The target was an SCP2 domain-containing protein from Thermus.

Target sequence: MELFTEAWAQAYCRKLNESEAYRKAASTWEGSLALAVRPDPKAGFPKGVAVVLDLWHGACRGAKAVEGEAEADFVIEADLATWQEVLEGRLEPLSALMRGLLELKKGTIAALAPYAQAAQELVKVAREVA

Starting minibinder sequence: NLKKFSKEQKKRVKRRIKEEKDKKLEEAEEFGLSKEEVEKLFKKLLKELDEEGEKERFDDESIRRFFENIEEFFEILEEIIKKMAKQ

The two are predicted to dock like this:
Amino acid sequence: MELFTEAWAQAYCRKLNESEAYRKAASTWEGSLALAVRPDPKAGFPKGVAVVLDLWHGACRGAKAVEGEAEADFVIEADLATWQEVLEGRLEPLSALMRGLLELKKGTIAALAPYAQAAQELVKVAREVA
Amino acid sequence: NLKKFSKEQKKRVKRRIKEEKDKKLEEAEEFGLSKEEVEKLFKKLLKELDEEGEKERFDDESIRRFFENIEEFFEILEEIIKKMAKQ
């Protein structure tokens, strides 16, 4: 399934709702999350693309793909290649954030800190959307 | 009533963040992590403290939780560095 499409966003949201591990790890989380791809005309995203996940208390209440800048409580931005590495399990999301490969464009580090396990489960679920 | 961070709270947390930054810069050099990226992370955290400190809050619990989250972030960084050192 092609990443960052509307179909992928919907499938990802459904798969998150099927994950008990994600539900437990994210049980107190409140906030929408955008996974944003930097503009890349060669890749067909001249304005960039993002998937917005409406995450709340261990559930995904909806998802959408948007072109250009996404509106969400938290926005994490990276190149498409970086997202592929992270979502396919070759690059740990927190390591990528520490190394500056993922950039927190909106939101705070302090708000994300208690949810390291939830971030790992979020990415683990993405590998199952295939 | 709504509250802001006190001058003492900000000063104490700023000192804690700067101490941890120095520690992580030493670790970054030892384990081949970019000192520049470590500096960027801690600069962002200091900016968050300033911005959060200006917000009016409903209760002391929200303020305490923010400070606890910063300490948890330090623990997470330590865990990541230890994992990288094992590889």

Every structure and outcome here comes from computational prediction, judged at the binding interface, rather than from measurement.

We began with p.Glu72Ala and p.Lys83Gln, and predicted binding suffered badly. Both positions lay in the binder's third helix, where Glu72 had only grazed the target's Ala113 and Pro114, and Lys83 had no regular partner. The variant could not be placed reliably, which such sparse contacts did not explain. The starting design remained the template, our best so far.

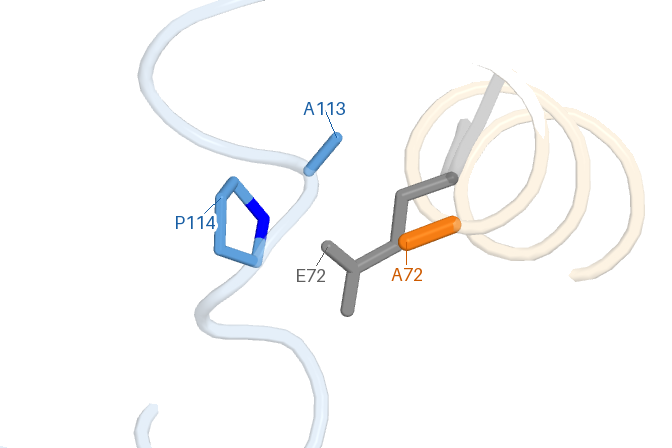
p.Glu72Ala overlaid on the template's pose near target Ala113 and Pro114, with the old side chain gray, the new one orange and target residues blue. The close-ups each come from a single predicted structure, whose polar contacts are dashed; the text counts only contacts that most of the models share.

The form carrying p.Leu33Arg, p.Glu37Asp and p.Asn69Ala was predicted to perform far worse than the template. The binder's Leu33, in a loop, had rested on target Met98, and its Glu37, in the second helix, on target Arg99. Its Asn69, in the third, had hydrogen-bonded to the backbone of target Ala110, which an alanine side chain cannot do. No dependable pose emerged.

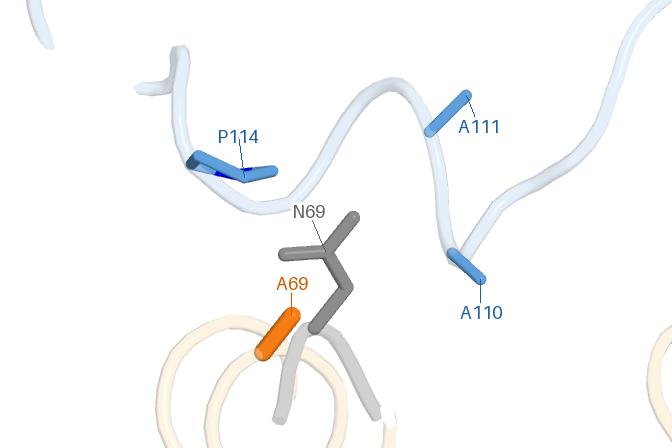
p.Asn69Ala overlaid on the template's pose near target Ala110, Ala111 and Pro114.

Next came p.Phe66Ile with p.Lys83Arg, and versus the template, modelled binding was much weaker. The binder's Phe66, in the third helix, had leaned on target Ala110, while position 83 had no lasting contact. Losing the flat ring may have mattered, but the variant's placement was too uncertain to tell.

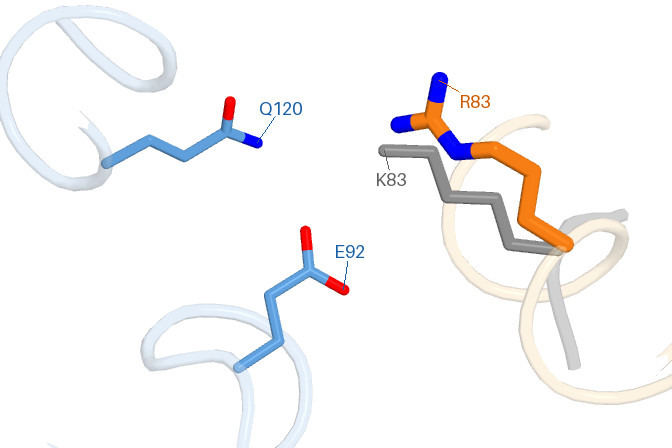
p.Lys83Arg overlaid on the template's pose near target Glu92 and Gln120.

For p.Phe31Leu with p.Asn69Gln, the predicted change in binding was a large increase. Binder position 31, in the first helix, made no consistent contact either way. At position 69, the longer amide hydrogen-bonded to the backbone of target Pro114 instead of Ala110, and the binder's Arg65 now met target Thr28. Glutamine's reach was the likelier cause, though it was not tested alone. This variant became the template.

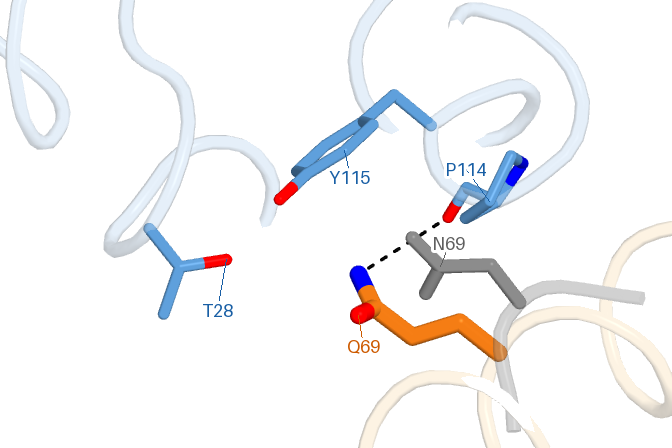
p.Asn69Gln near target Thr28, Pro114 and Tyr115, with the old binder overlaid on the new pose.

Against that template, p.Lys44Arg was predicted to make a better binder. This second-helix position kept its positive charge and still lay against target Ile109, while the binder's Glu37 lost touch with target Met98. The contacts gave no clear reason for the gain. Arg44 was carried forward.

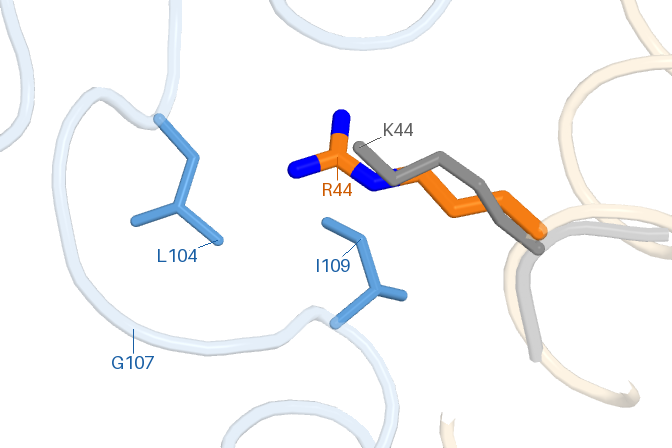
p.Lys44Arg near target Leu104, Gly107 and Ile109.

With p.Glu48Leu, p.Leu49Ile and p.Phe73Tyr, computed binding fell sharply. In the second helix, the binder's Glu48 had hydrogen-bonded to the backbone of target Ile109 and Ala110, and its Leu49 had brushed the latter. Its Phe73, in the third helix, had sat against target Leu94, Ala113 and Ala116. Removing a hydrogen-bond acceptor or bringing a hydroxyl to that nonpolar patch could explain why no credible pose formed.

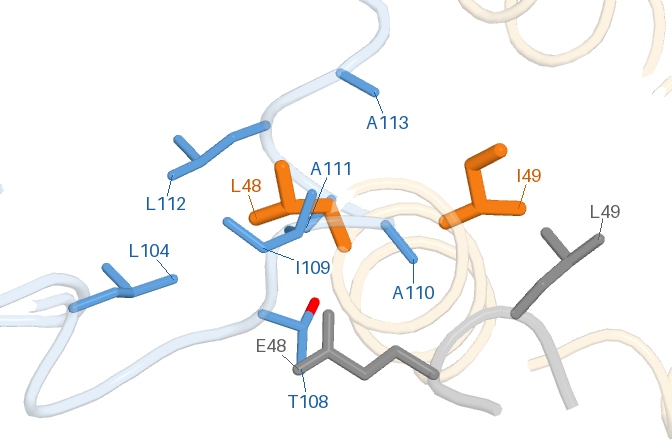
p.Glu48Leu and p.Leu49Ile overlaid on the template's pose near target Thr108, Ile109 and Ala110.

The p.Phe66Leu and p.Ile80Tyr form also performed far worse in the prediction. In the template, binder Phe66 lay on target Pro114, and binder Ile80, further along that helix, on target Glu92, Leu94 and Ser95. The variant had no trustworthy placement. Rings often stack well on proline, so leucine may have been a poor stand-in, or tyrosine too bulky.

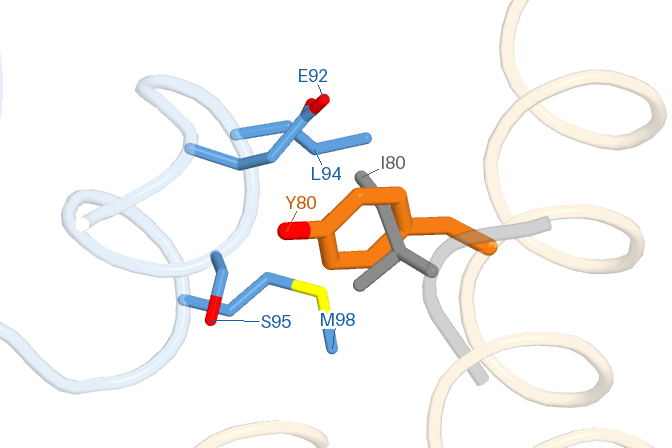
p.Ile80Tyr near target Glu92, Leu94, Ser95 and Met98.

For p.Glu37Asp, p.Leu41Gln and p.Glu72Ala versus the template, predicted binding was much weaker. The shorter Asp37 no longer held target Arg99. The binder's Gln41, in the second helix, kept leucine's contact with target Met98 and added a hydrogen bond to its backbone, while its Ala72 settled on target Ala113 and Pro114. But the binder shifted, separating its Leu45 from target Ile109 and Ala110 and breaking the hydrogen bond from its Glu52 to target Thr108.

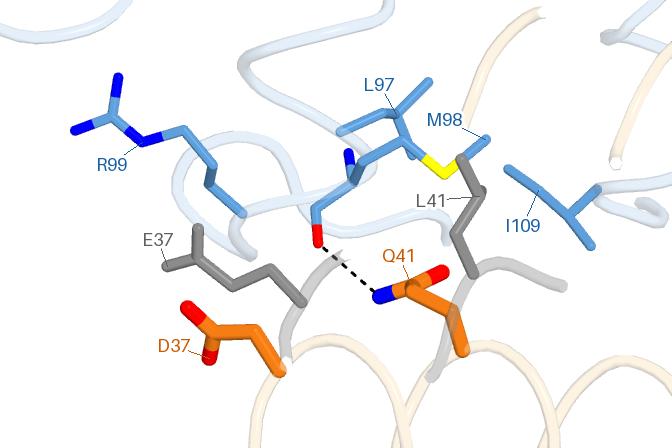
p.Leu41Gln and p.Glu37Asp near target Leu97, Met98, Arg99 and Ile109.

The modelled change for p.Ile76Leu with p.Leu77Val was a decrease in binding. In the third helix, binder residue 76 moved from target Ala116, Gln117 and Gln120 to Leu94 and Ala113. The shorter Val77 lost leucine's contact with target Met98. The pose shifted, again costing those Leu45 and Glu52 contacts, which suggested that shape mattered even among nonpolar side chains.

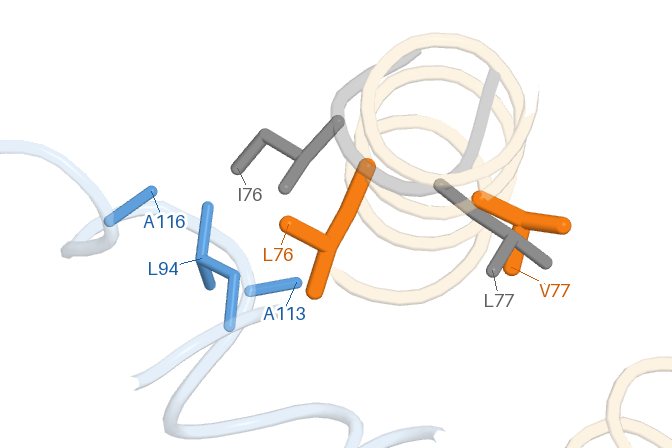
p.Ile76Leu and p.Leu77Val near target Leu94, Ala113 and Ala116, with the old binder overlaid on the new pose.

Together, p.Phe66Ile and p.Glu72Val were predicted to leave a much poorer binder. They removed the binder's ring from target Pro114 and a glutamate that only skimmed target Gln117. No convincing pose resulted, as with the earlier replacements of Phe66, although valine's branching, awkward in a helix, may have contributed.

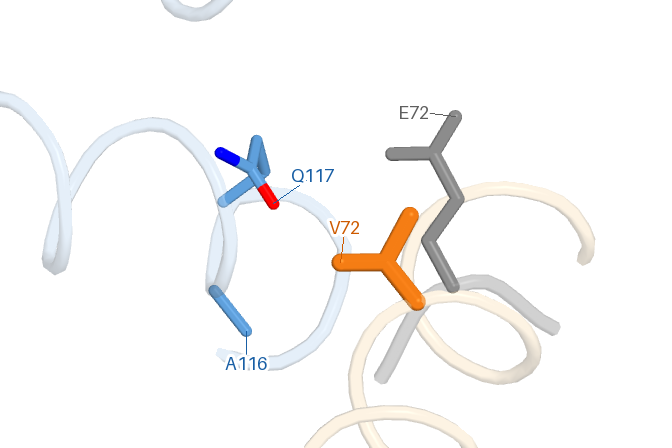
p.Glu72Val overlaid on the template's pose near target Ala116 and Gln117.

With p.Glu48Phe, p.Glu52Asp and p.Leu77Gln, expected binding suffered heavily, and the variant could not be positioned with confidence. Phenylalanine could not replace the hydrogen bonds from binder Glu48 to the target backbone. Aspartate at 52, a turn along the helix, may have fallen short of target Thr108, and glutamine put a polar group where leucine had met target Met98.

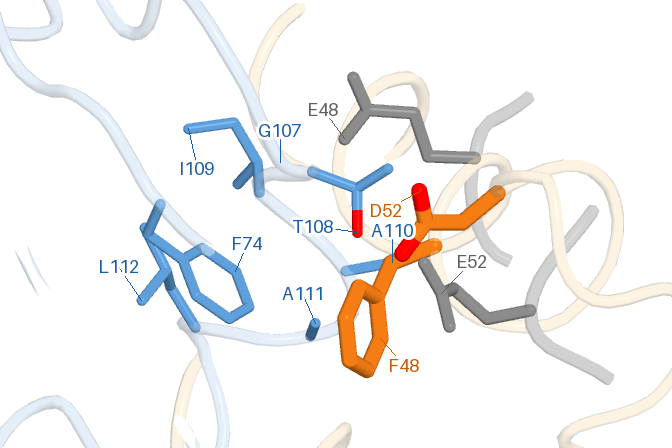
p.Glu48Phe and p.Glu52Asp overlaid on the template's pose near target Thr108, Ile109 and Ala110.

The form with p.Leu45Phe, p.Glu48Met and p.Glu52Val was predicted to perform far below the template. All three sites faced the target's stretch from Thr108 to Ala110. The substitutions enlarged one side chain and made two hydrogen-bonding ones nonpolar. No reliable pose remained, perhaps because that stretch needed polar partners as well as packing.

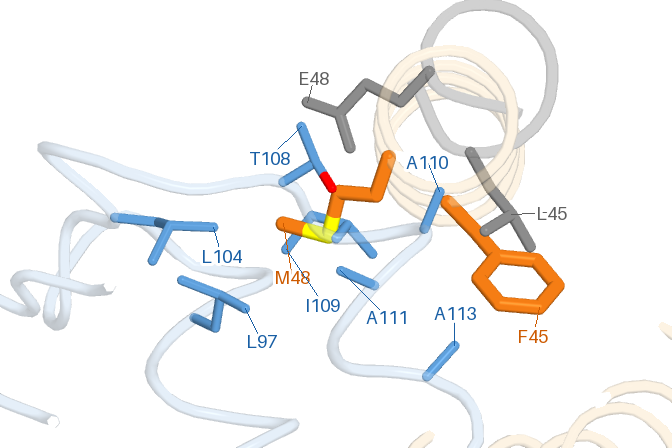
p.Glu48Met and p.Leu45Phe overlaid on the template's pose near target Thr108, Ile109 and Ala110.

Then p.Leu45Lys, p.Glu52Asp and p.Phe73Val gave much weaker modelled binding than the template. They put a charge where leucine had met target Ile109 and Ala110, shortened the partner of target Thr108, and removed the ring from target Leu94, Ala113 and Ala116. Any of these might have left the placement unresolved.

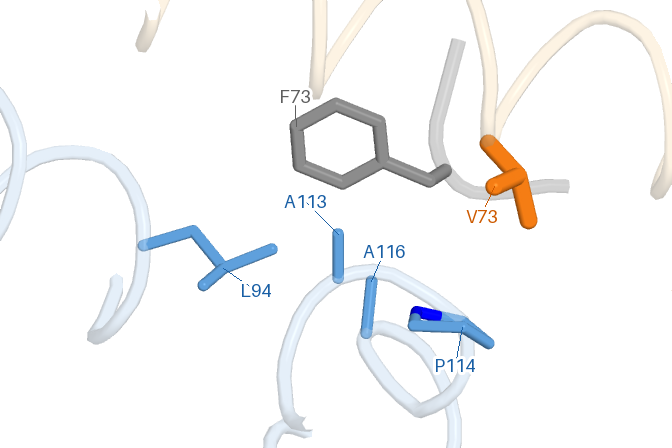
p.Phe73Val near target Leu94, Ala113, Pro114 and Ala116.

For p.Glu72Ala alone, the predicted change in binding was a large decrease. Glutamate had hardly met target Gln117, whereas alanine nestled against target Ala113 and Pro114. The binder shifted, and its Leu45 and Glu52 again lost their contacts with the target's Thr108 to Ala110 stretch. This substitution could therefore account for much of the similar shift when it accompanied Asp37 and Gln41.

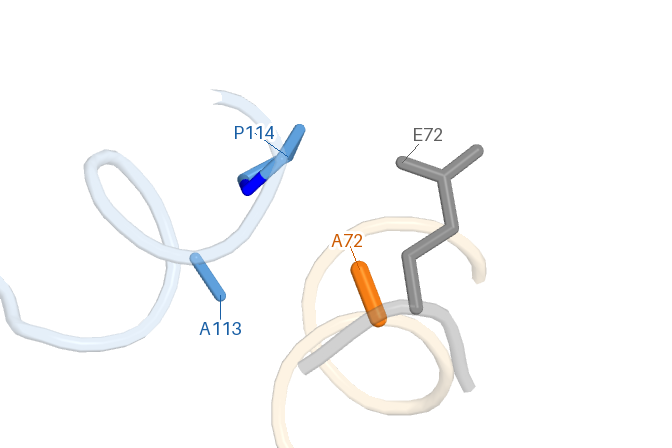
p.Glu72Ala near target Ala113 and Pro114, with the old binder overlaid on the new pose.

Against the template, p.Val38Ile, p.Glu52Tyr and p.Phe73Leu were predicted to make a far poorer binder. The binder's Val38, in the second helix, had only fleetingly touched target Met98. More plausibly, tyrosine disturbed the hydrogen bond to target Thr108, or leucine underfilled the ring's site by target Leu94. Without a firm pose, we could not tell.

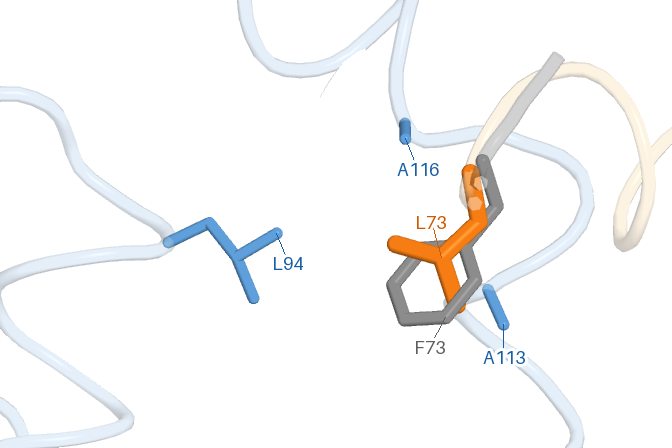
p.Phe73Leu overlaid on the template's pose near target Leu94, Ala113 and Ala116.

With p.Val13Leu and p.Glu37Asp, computed binding suffered. Binder position 13, in the first helix, had no stable target contact in either form. Where glutamate had lain against target Arg99, aspartate merely brushed it and Met98, and the binder's Glu52 lost its hydrogen bond to target Thr108. Shorter reach was a plausible cause, though not an isolated one.

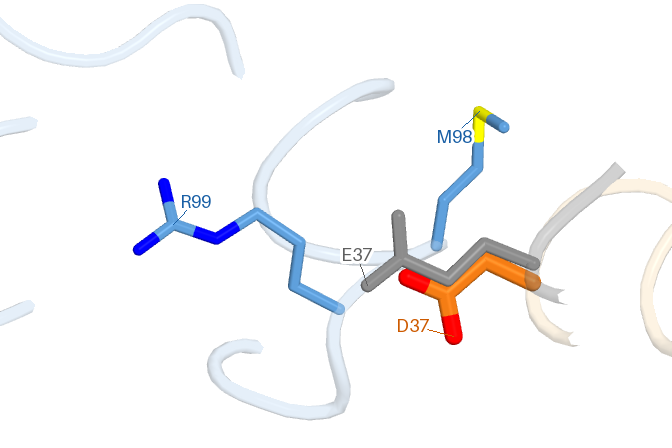
p.Glu37Asp near target Met98 and Arg99.

The form carrying p.Arg44Ser, p.Glu72Asn and p.Ile80Glu was predicted to perform better than the template. The binder's Ser44 gave up arginine's contact with target Ile109, and its Asn72 rested on target Ala116. Its Glu80 hydrogen-bonded to target Ser95 and lay against Met98 and Arg99, a sensible setting for a long, acidic side chain. The pose shifted, and binder Arg57, in a loop, gained a hydrogen bond to the backbone of target Thr28. No single substitution could take the credit, and all three entered the template.

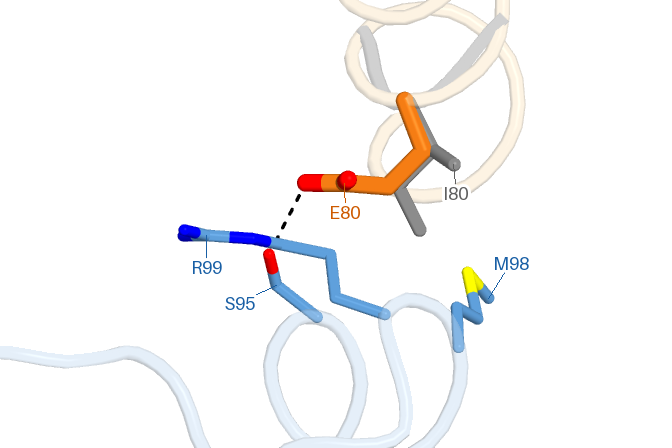
p.Ile80Glu near target Ser95, Met98 and Arg99, with the old binder overlaid on the new pose.

For p.Leu49Val and p.Asn72Ala versus this template, predicted binding was stronger. Binder position 49 had no persistent contact before or after, and residue 72 traded target Ala116 for Gln117, which hardly explained the gain. Alanine at 72 had been costly earlier, so its effect apparently depended on the surrounding sequence and pose. Both substitutions were kept.

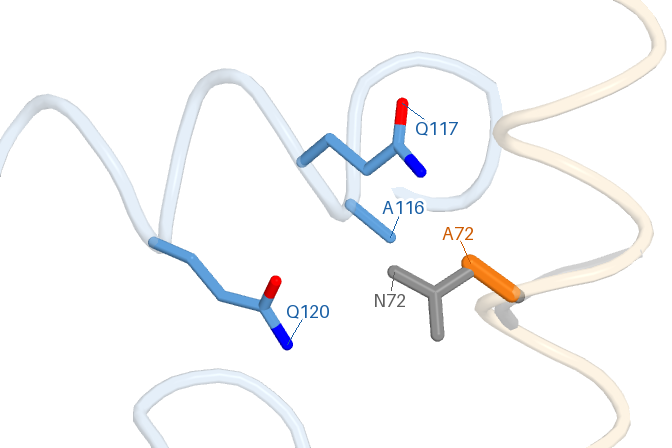
p.Asn72Ala near target Ala116, Gln117 and Gln120.

For p.Glu48Trp, p.Gln69Phe and p.Glu80Tyr, the expected change in binding was a steep decrease. Binder Glu48 had been lying on target Ala110 and Ala111. Binder Gln69 had hydrogen-bonded to the backbone of target Ala25, Ala116, Gln117 and Ala118, and binder Glu80 to target Ser95. Bulky rings probably disrupted this polar fit, and no secure pose was found.

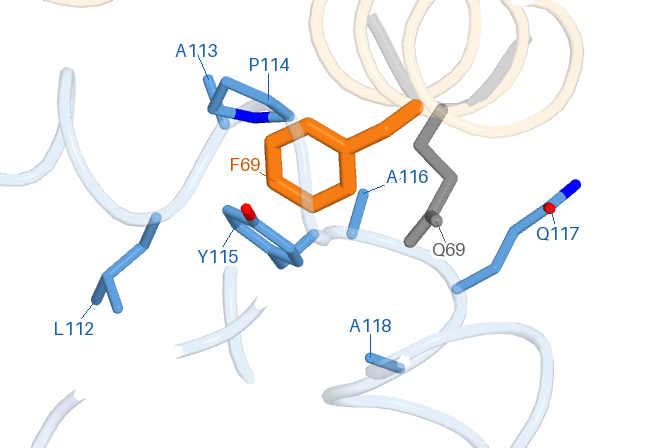
p.Gln69Phe overlaid on the template's pose near target Pro114 through Ala118.

The best design overall was therefore the template containing Val49 and Ala72, which also carried Leu31, Ser44, Gln69 and Glu80. It had a confidently modelled interface and was predicted to bind far better than the starting design.

Final sequence: NLKKFSKEQKKRVKRRIKEEKDKKLEEAEELGLSKEEVEKLFKSLLKEVDEEGEKERFDDESIRRFFEQIEAFFEILEEEIKKMAKQ

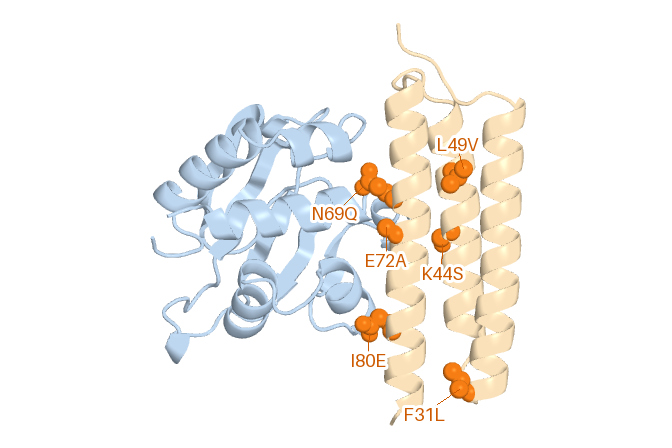
The final complex, with the target pale blue, the binder pale orange and side chains that differ from the start as orange spheres.

So what did this target want? The predictions favored a nonpolar center on the binder's third helix: Phe73 against target Leu94, Met98, Ile109 and Ala113, with Ile76 and Leu77 also covering Met98. The binder's Phe66 and Ile70 covered target Pro114, and its Leu41 met target Ile109.

Around that center, they favored long polar side chains: glutamine at 69 for the target backbone around Gln117, glutamate at 80 for target Ser95, and glutamate at 48 beside target Ala110 and Ala111. The binder's Arg57 added a salt bridge to target Glu30. Small residues at 44 and 72 were accommodated in the final pose.

The predictions argued against replacing the rings at binder positions 66 and 73, making 48 nonpolar, shortening Glu37, or putting tyrosine at 80. Each of those was tested only alongside other substitutions, so these warnings remained inferences.